# A nanobody against a DUF1413 domain-containing protein

The target is a DUF1413 domain-containing protein from Eubacteriales, or possibly one domain of it: MDLLSRAIGRLETLDSNTQFILEDLFTSKEWSNLQNLNQTYSLGRSFKKVVDLNVLSVEALPDNGGTQRYKKI

The starting binder is a nanobody (VHH): QLQLVETGGGLVKPGGSLRLSCVVSGFTVSDNLMAWVRQAPGKELEWVSSIIASEGATYYEDSVKGRFTISTDNAKNTLYLQMSSLKPEDTAVYYCARLEVRDDDNVSLHWGQGTQVTVSS

Predicted complex (target, then binder):
Amino acid sequence: MDLLSRAIGRLETLDSNTQFILEDLFTSKEWSNLQNLNQTYSLGRSFKKVVDLNVLSVEALPDNGGTQRYKKI
Amino acid sequence: QLQLVETGGGLVKPGGSLRLSCVVSGFTVSDNLMAWVRQAPGKELEWVSSIIASEGATYYEDSVKGRFTISTDNAKNTLYLQMSSLKPEDTAVYYCARLEVRDDDNVSLHWGQGTQVTVSS
Repeated sequence: MDLLSRAIGRLETLDSNTQFILEDLFTSKEWSNLQNLNQTYSLGRSFKKVVDLNVLSVEALPDNGGTQRYKKI
Repeated sequence: QLQLVETGGGLVKPGGSLRLSCVVSGFTVSDNLMAWVRQAPGKELEWVSSIIASEGATYYEDSVKGRFTISTDNAKNTLYLQMSSLKPEDTAVYYCARLEVRDDDNVSLHWGQGTQVTVSS
């Protein structure tokens, strides 16, 4: 399973103008497993880079010092 | 080794339709984030639509929603863009693109030679 492709695919279910963080695209069980495997940092970096390519209906929101936030367009 | 070849462009009047094709070799189209991007004369590249067929997910830029449909034919390893209700502002070279992830620091698009679409009265 390609985790990045899974995360990108789950964006389709979000309504326009929904704000979210990467964790929101996974169930609690899935996210806990990713944390246990130390995969959340790498996935987060890759996801942000795809958003920055502007090939999805998603924008990265300004940095507020916490977890990177996004908005579905 | 990896190749994306776009075809199907042409000259069409406003309101018309075209179907673009992108035949892919060297990777499986359905397992990748695939996109159509376009470049109008004198303009920057503009994203049009994306698909991850294995996840059943499609995305469209606002100006093409309801008019364009992205799809794949996995047996032919081919990406399509069905364009309808074409407008002069859709005039551009259209490129088929694949998201390439080398590592978490090296994410980019790789695209073919493009196919010209001209919408003119």

The site is largely helical, spanning the target's N-terminal stretch from Met1 to Glu12, a helix from Ser42 to Leu53, and the loop from Asn54 to Ser57. The nanobody's CDR1 and CDR2 face the N-terminal helix, CDR3 faces the later helix, and its framework meets the loop. Residues are numbered sequentially along each chain, without an antibody numbering scheme.

All structures and binding outcomes here are computed predictions, with no experiment behind them.

## 1. Glu55Tyr

With Glu55Tyr, the binder is predicted to hold the target more tightly than the starting design does. The CDR2 glutamate lies against target Ser5, Arg6 and Gly9, and the tyrosine rests on Arg6 and Gly9. Nearby, binder Leu33 gains contact with target Leu56, while binder Tyr59 stops packing against target Ile8.

Glycine leaves a flat patch on a helix, and an aromatic ring plausibly covers it better than a flexible carboxylate. The swap is carried forward.

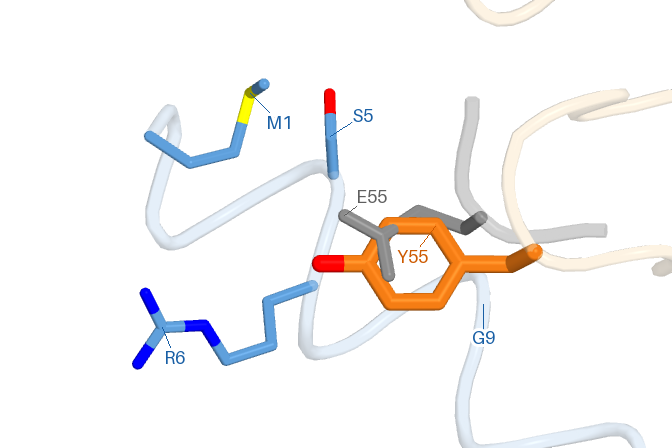
Glu55Tyr, with the old side chain in gray, the new one in orange, and target Met1, Ser5, Arg6 and Gly9 in blue. In every panel, a dashed line is a polar contact in that particular model; the description keeps to bonds found in a majority of the models.

## 2. Asp105Gly

The sequence containing Asp105Gly is predicted to bind far more loosely than the best design so far. In CDR3, Asp105 forms a salt bridge with target Arg45, and its backbone hydrogen-bonds to target Lys49. The glycine variant cannot be placed reliably on the target. Glycine removes the charge and frees the backbone, and either change could unsettle the loop. Asp105 stays.

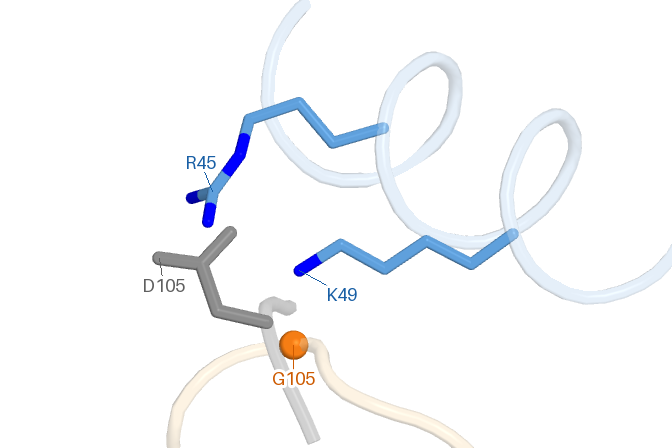
Asp105Gly beside target Arg45 and Lys49.

## 3. Ser54Val+Asp103Ser

The Ser54Val+Asp103Ser variant's predicted affinity for the target increases. Neither binder position 54, in CDR2, nor 103, in CDR3, touches the target consistently before or after, so the contacts do not explain the gain. An effect on loop shape or overall charge is possible, but neither swap can be credited alone. Both are carried forward alongside Tyr55.

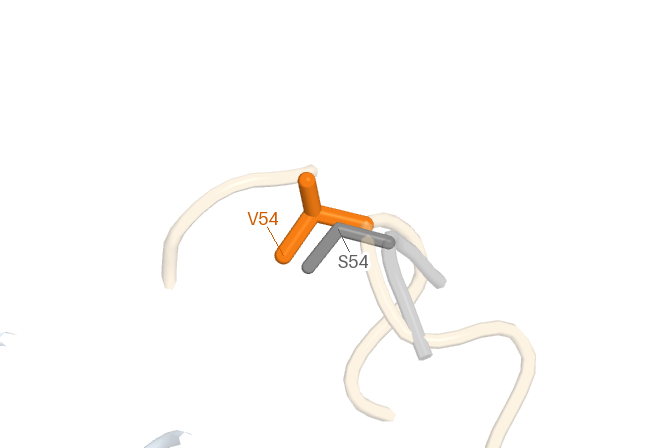
Ser54Val, with no target residue near enough to be drawn.

## 4. Asp105Asn

As for Asp105Asn, the binder ends up with far worse predicted binding. The salt bridge to target Arg45 disappears, and the new residue's backbone hydrogen-bonds to target Ser46. Binder Asn106 gains a hydrogen bond to target Lys49, and binder Val107 gains contact with target Leu53.

Asparagine has nearly the shape of aspartate but is neutral, which suggests that the charge matters and that the new contacts cannot replace it. The swap is dropped.

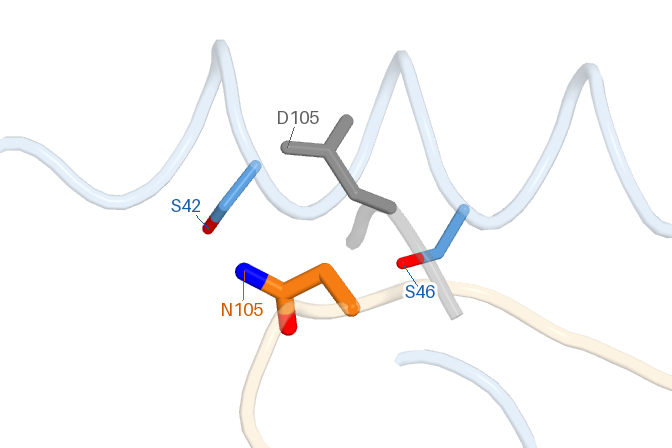
Asp105Asn with target Ser42 and Ser46, the old binder superimposed on the new pose.

## 5. Val107Leu

With Val107Leu, the binder is expected to hold the target much less tightly. Val107 of CDR3 nestles against target Ser46, Lys49 and Val50, whereas the leucine variant has no dependable bound arrangement. Leucine is also hydrophobic, but it is longer and branches farther from the backbone, so it may not fit this close to the helix. Valine is retained.

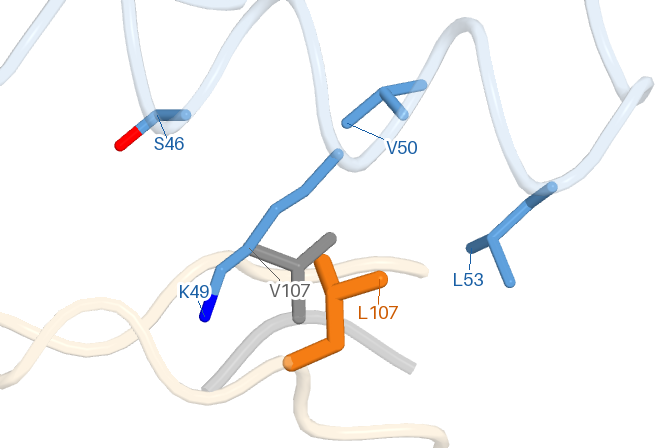
Val107Leu among target Ser46, Lys49, Val50 and Leu53.

## 6. Gly56Arg+Ser108Val

The sequence containing Gly56Arg+Ser108Val binds far more loosely in the prediction. In CDR2, Arg56 only grazes target Glu12, as the glycine does, and forms no salt bridge. In CDR3, Val108 gives up the serine's faint contact with target Leu53.

Elsewhere, binder Leu33 loses target Ile8 and Leu56, and binder Tyr59 loses its hydrogen bond to the backbone of target Glu12, although the backbone of binder Asp105 gains one to target Lys49. This suggests a shift in how the nanobody sits, which either swap could cause. Neither is kept.

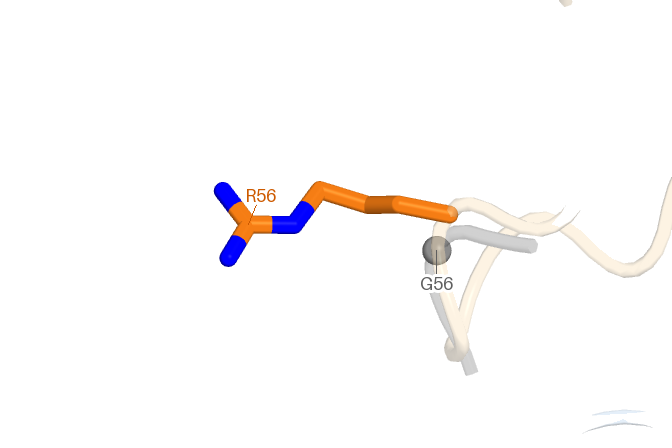
Gly56Arg, with no target residue within drawing range.

## 7. Ala57Gln

The Ala57Gln variant's computed affinity falls sharply. The methyl group of Ala57, in CDR2, tucks against target Gly9 and Glu12, and with glutamine the binder's placement becomes uncertain. Alanine facing glycine lets two backbones approach closely, probably leaving too little room for a long polar side chain. Ala57 stays.

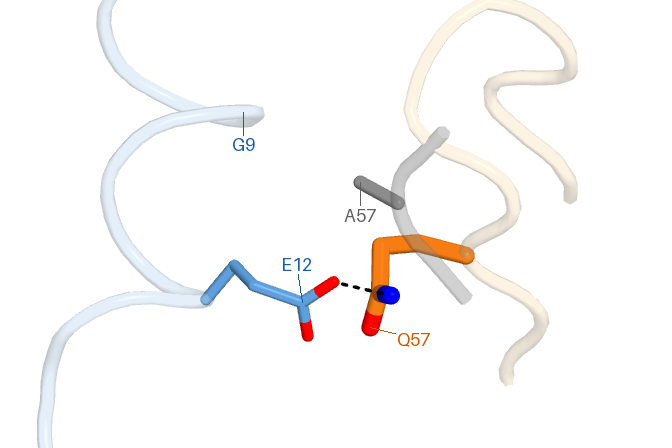
Ala57Gln opposite target Gly9 and Glu12.

## 8. Leu33Glu+Asp104Thr

As for Leu33Glu+Asp104Thr, the binder is predicted to end up binding far worse. Leu33 of CDR1 lies against target Ile8 and Leu56. Asp104 of CDR3 touches target Ser42 and Arg45, making a hydrogen bond to the serine and a salt bridge to the arginine. The variant yields no trustworthy model of the complex.

One swap brings a charge to a hydrophobic patch, and the other takes a charge from its partner. Either could account for the loss, and both are discarded.

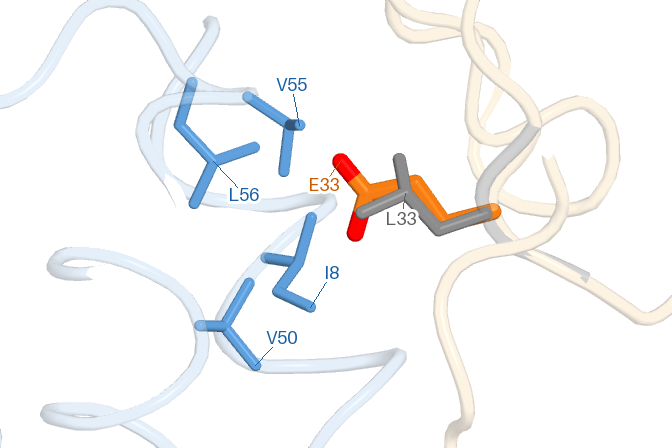
Leu33Glu with target Ile8, Val50, Val55 and Leu56, the variant superimposed on the earlier design's pose.

## 9. Tyr55Glu

With Tyr55Glu, the binder is predicted to hold the target less tightly. In the best design so far, the tyrosine covers target Ser5, Arg6 and Gly9. Glutamate keeps Ser5 and Gly9 but loses Arg6, despite their opposite charges, and binder Leu33 parts from target Leu56.

In CDR3, Asp105 gains contact with target Ser42, and both its backbone and binder Asn106 hydrogen-bond to target Lys49, apparently without making up the difference. This reversal agrees with design 1, and Tyr55 stays.

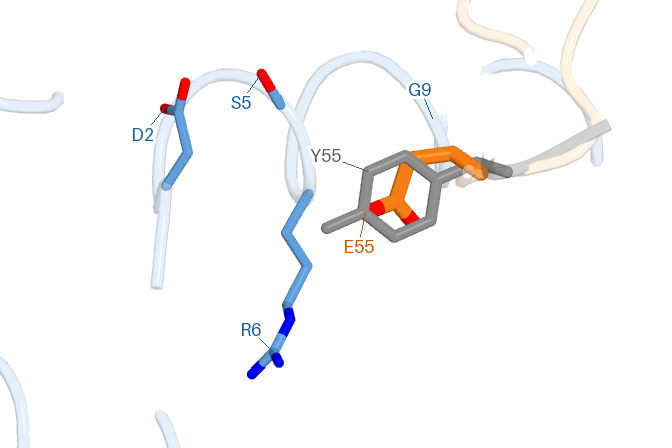
Tyr55Glu beside target Asp2, Ser5, Arg6 and Gly9.

## 10. Tyr55Thr

The sequence containing Tyr55Thr is modelled as binding far more loosely. Threonine touches target Met1 in place of Ser5, Arg6 and Gly9. Binder Leu33 loses target Leu56, and binder Tyr59 loses its hydrogen bond to the backbone of target Glu12 while gaining packing against target Ile8. A short, branched side chain seems unable to cover the surface that the ring spans. The swap is set aside.

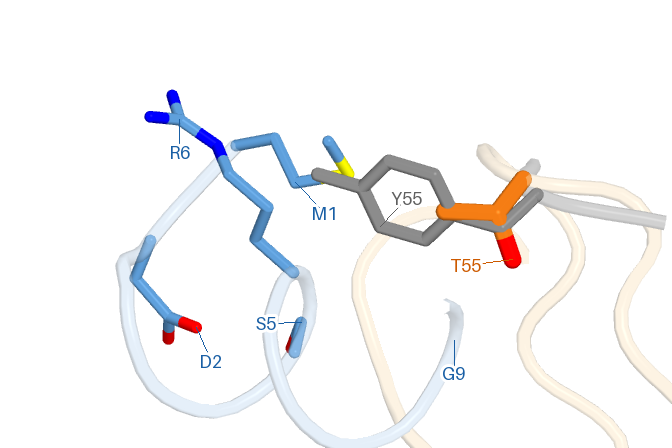
Tyr55Thr with target Met1, Asp2, Ser5, Arg6 and Gly9.

## 11. Tyr55Asp

The Tyr55Asp variant's predicted affinity drops steeply. Where tyrosine lies across target Ser5, Arg6 and Gly9, aspartate leaves the binder without a well-defined position. It has the charge of glutamate with less reach and less nonpolar surface, which may explain why the penalty is larger than in design 9. Tyrosine is retained.

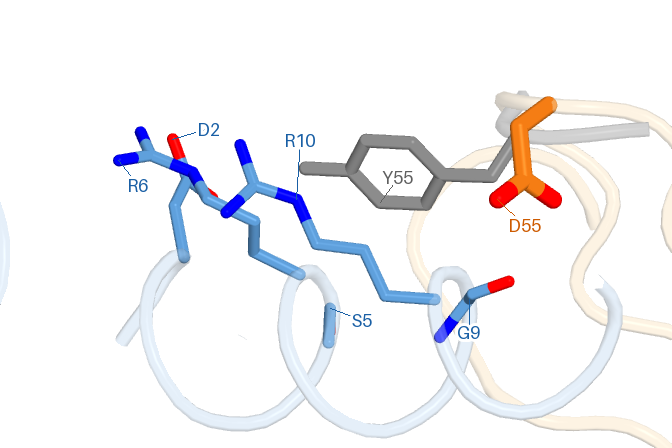
Tyr55Asp with target Asp2, Ser5, Arg6, Gly9 and Arg10, the variant superimposed on the earlier design's pose.

## 12. Tyr59Glu+Leu99Ile

As for Tyr59Glu+Leu99Ile, computed binding ends up far worse. Tyr59 of CDR2 hydrogen-bonds to the target backbone at Ile8 and Glu12 and presses against target Leu11, Glu12 and Leu56. Leu99 of CDR3 touches target Val50. The variant's complex is too uncertain for new contacts to be read.

Glutamate lacks the ring and its hydroxyl donor and may repel target Glu12, while isoleucine alters the shape of a hydrophobic contact. Their effects cannot be separated, and neither swap is kept.

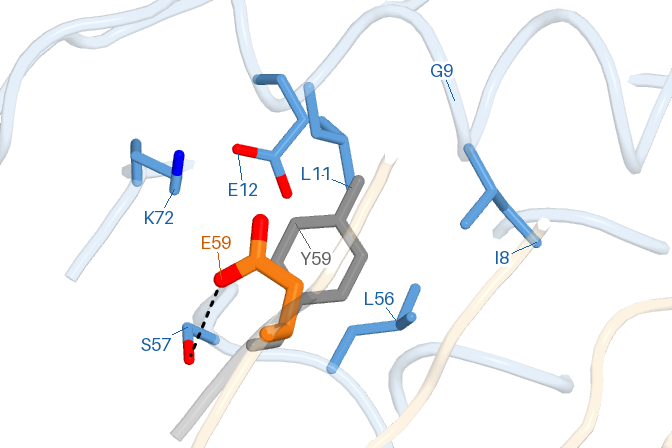
Tyr59Glu among target Ile8, Gly9, Leu11, Glu12, Leu56, Ser57 and Lys72.

## 13. Asp105Ala

With Asp105Ala, the binder is expected to bind much less tightly. The alanine's backbone hydrogen-bonds to target Lys49, but the salt bridge to target Arg45 is gone. Glycine, asparagine and alanine differ in size and flexibility yet all fare poorly here, so the missing negative charge is the simplest explanation. Asp105 stays.

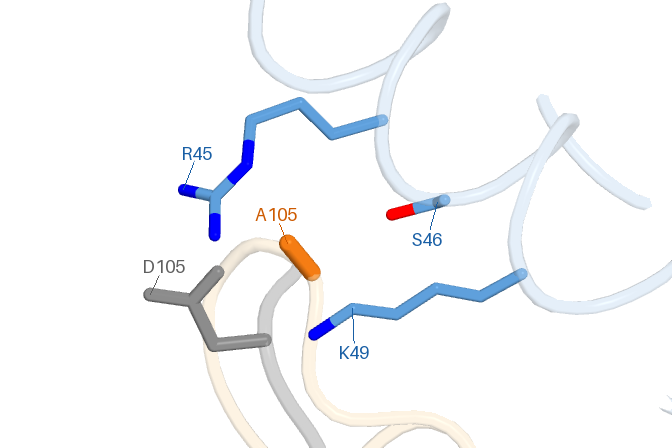
Asp105Ala beside target Arg45, Ser46 and Lys49.

## 14. Ile52Leu

The sequence containing Ile52Leu is predicted to bind more tightly. At this CDR2 position, both side chains lie against target Ser5 and Ile8, so the contacts alone do not explain the improvement. Moving the branch away from the backbone may let the same hydrophobic volume settle more comfortably on the helix. The swap is carried forward.

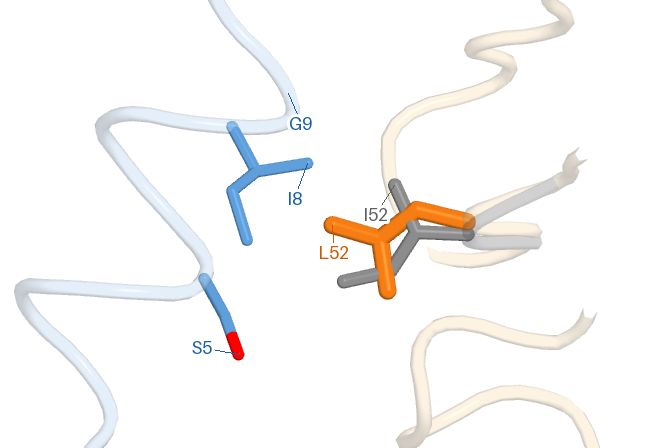
Ile52Leu with target Ser5, Ile8 and Gly9.

## 15. Val107Ile

The Val107Ile variant's modelled affinity decreases greatly. In this background, valine and isoleucine both touch target Lys49, and no change in contacts accounts for the loss. Isoleucine keeps valine's branching near the backbone but, like leucine in design 5, adds a carbon. Together, these results suggest a tight limit on size. Val107 is retained.

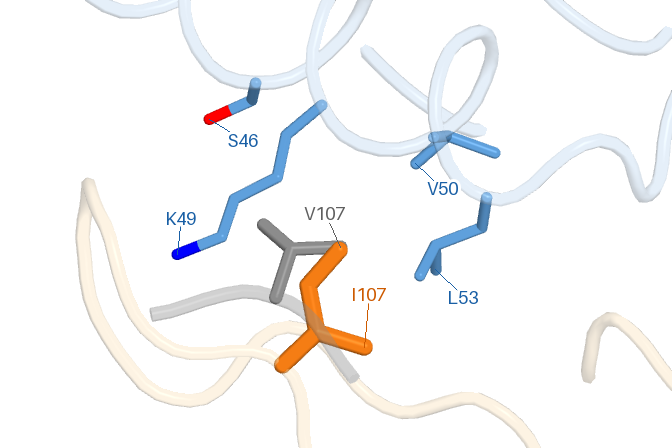
Val107Ile among target Ser46, Lys49, Val50 and Leu53.

## 16. Tyr55Phe

As for Tyr55Phe, the binder is predicted to bind about as well as before. Phenylalanine keeps the contacts with target Ser5, Arg6 and Gly9 and adds Met1, while binder Trp47 gains contact with target Ser57. The ring therefore appears to do the work, with little help from the hydroxyl. The best design so far remains unchanged, with Tyr55.

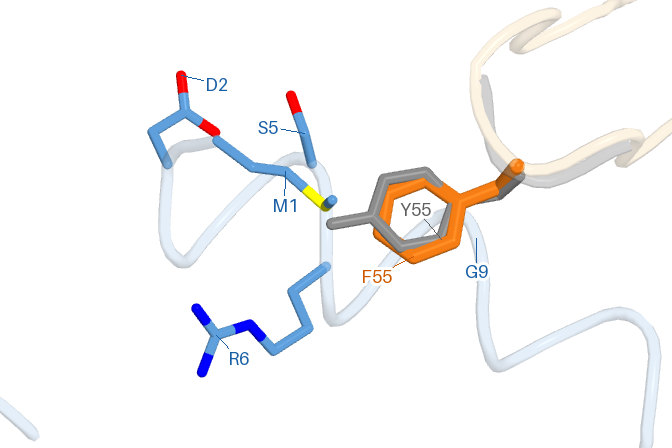
Tyr55Phe with target Met1, Asp2, Ser5, Arg6 and Gly9.

## The resulting nanobody

The best design overall carries Ile52Leu+Ser54Val+Glu55Tyr+Asp103Ser: QLQLVETGGGLVKPGGSLRLSCVVSGFTVSDNLMAWVRQAPGKELEWVSSILAVYGATYYEDSVKGRFTISTDNAKNTLYLQMSSLKPEDTAVYYCARLEVRSDDNVSLHWGQGTQVTVSS

It is predicted to bind far better than the starting nanobody, and its interface is modelled with confidence.

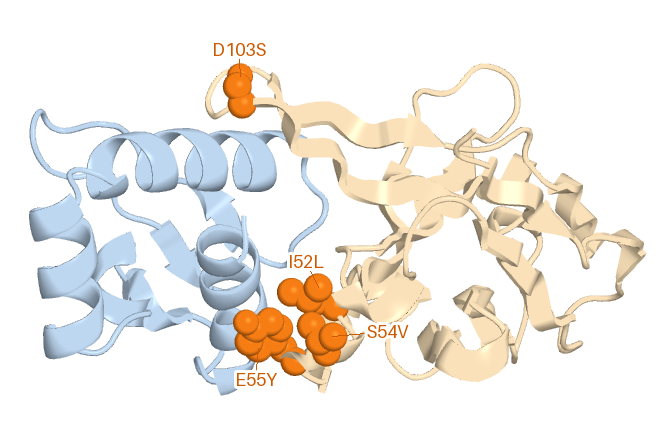
The whole final complex, with the target in pale blue, the binder in pale orange, and side chains that differ from the start as orange spheres.

## What this target wants from a binder

Along the target's N-terminal helix, the predictions favor a closely fitted, largely nonpolar CDR2. Binder position 55 does best with tyrosine or phenylalanine over target Ser5, Arg6 and Gly9. Leucine is preferred to isoleucine at binder position 52, and alanine to glutamine at 57. Binder Leu33 and Tyr59 bridge this helix and target Leu56 and seem worth preserving, although each is changed only alongside another swap.

Along the later helix, the predictions favor a negative charge from binder Asp105 facing target Arg45, and a compact valine at binder position 107. Binder Asp104 also pairs with that arginine, though its contribution is not isolated. Val54 and Ser103 in the binder are favored as a pair, without lasting contact with the target.

In the final model, binder Trp47 and Ser50 hydrogen-bond to the backbone of target Val55, and binder Leu99, Val101 and Leu109 add hydrophobic contacts, but none of these is tested alone.

The predictions argue against neutralizing binder position 105, enlarging 57 or 107, and replacing the ring at 55 with an acidic or small polar residue. They also disfavor Gly56Arg+Ser108Val and the paired swaps that put glutamate at binder position 33 or 59.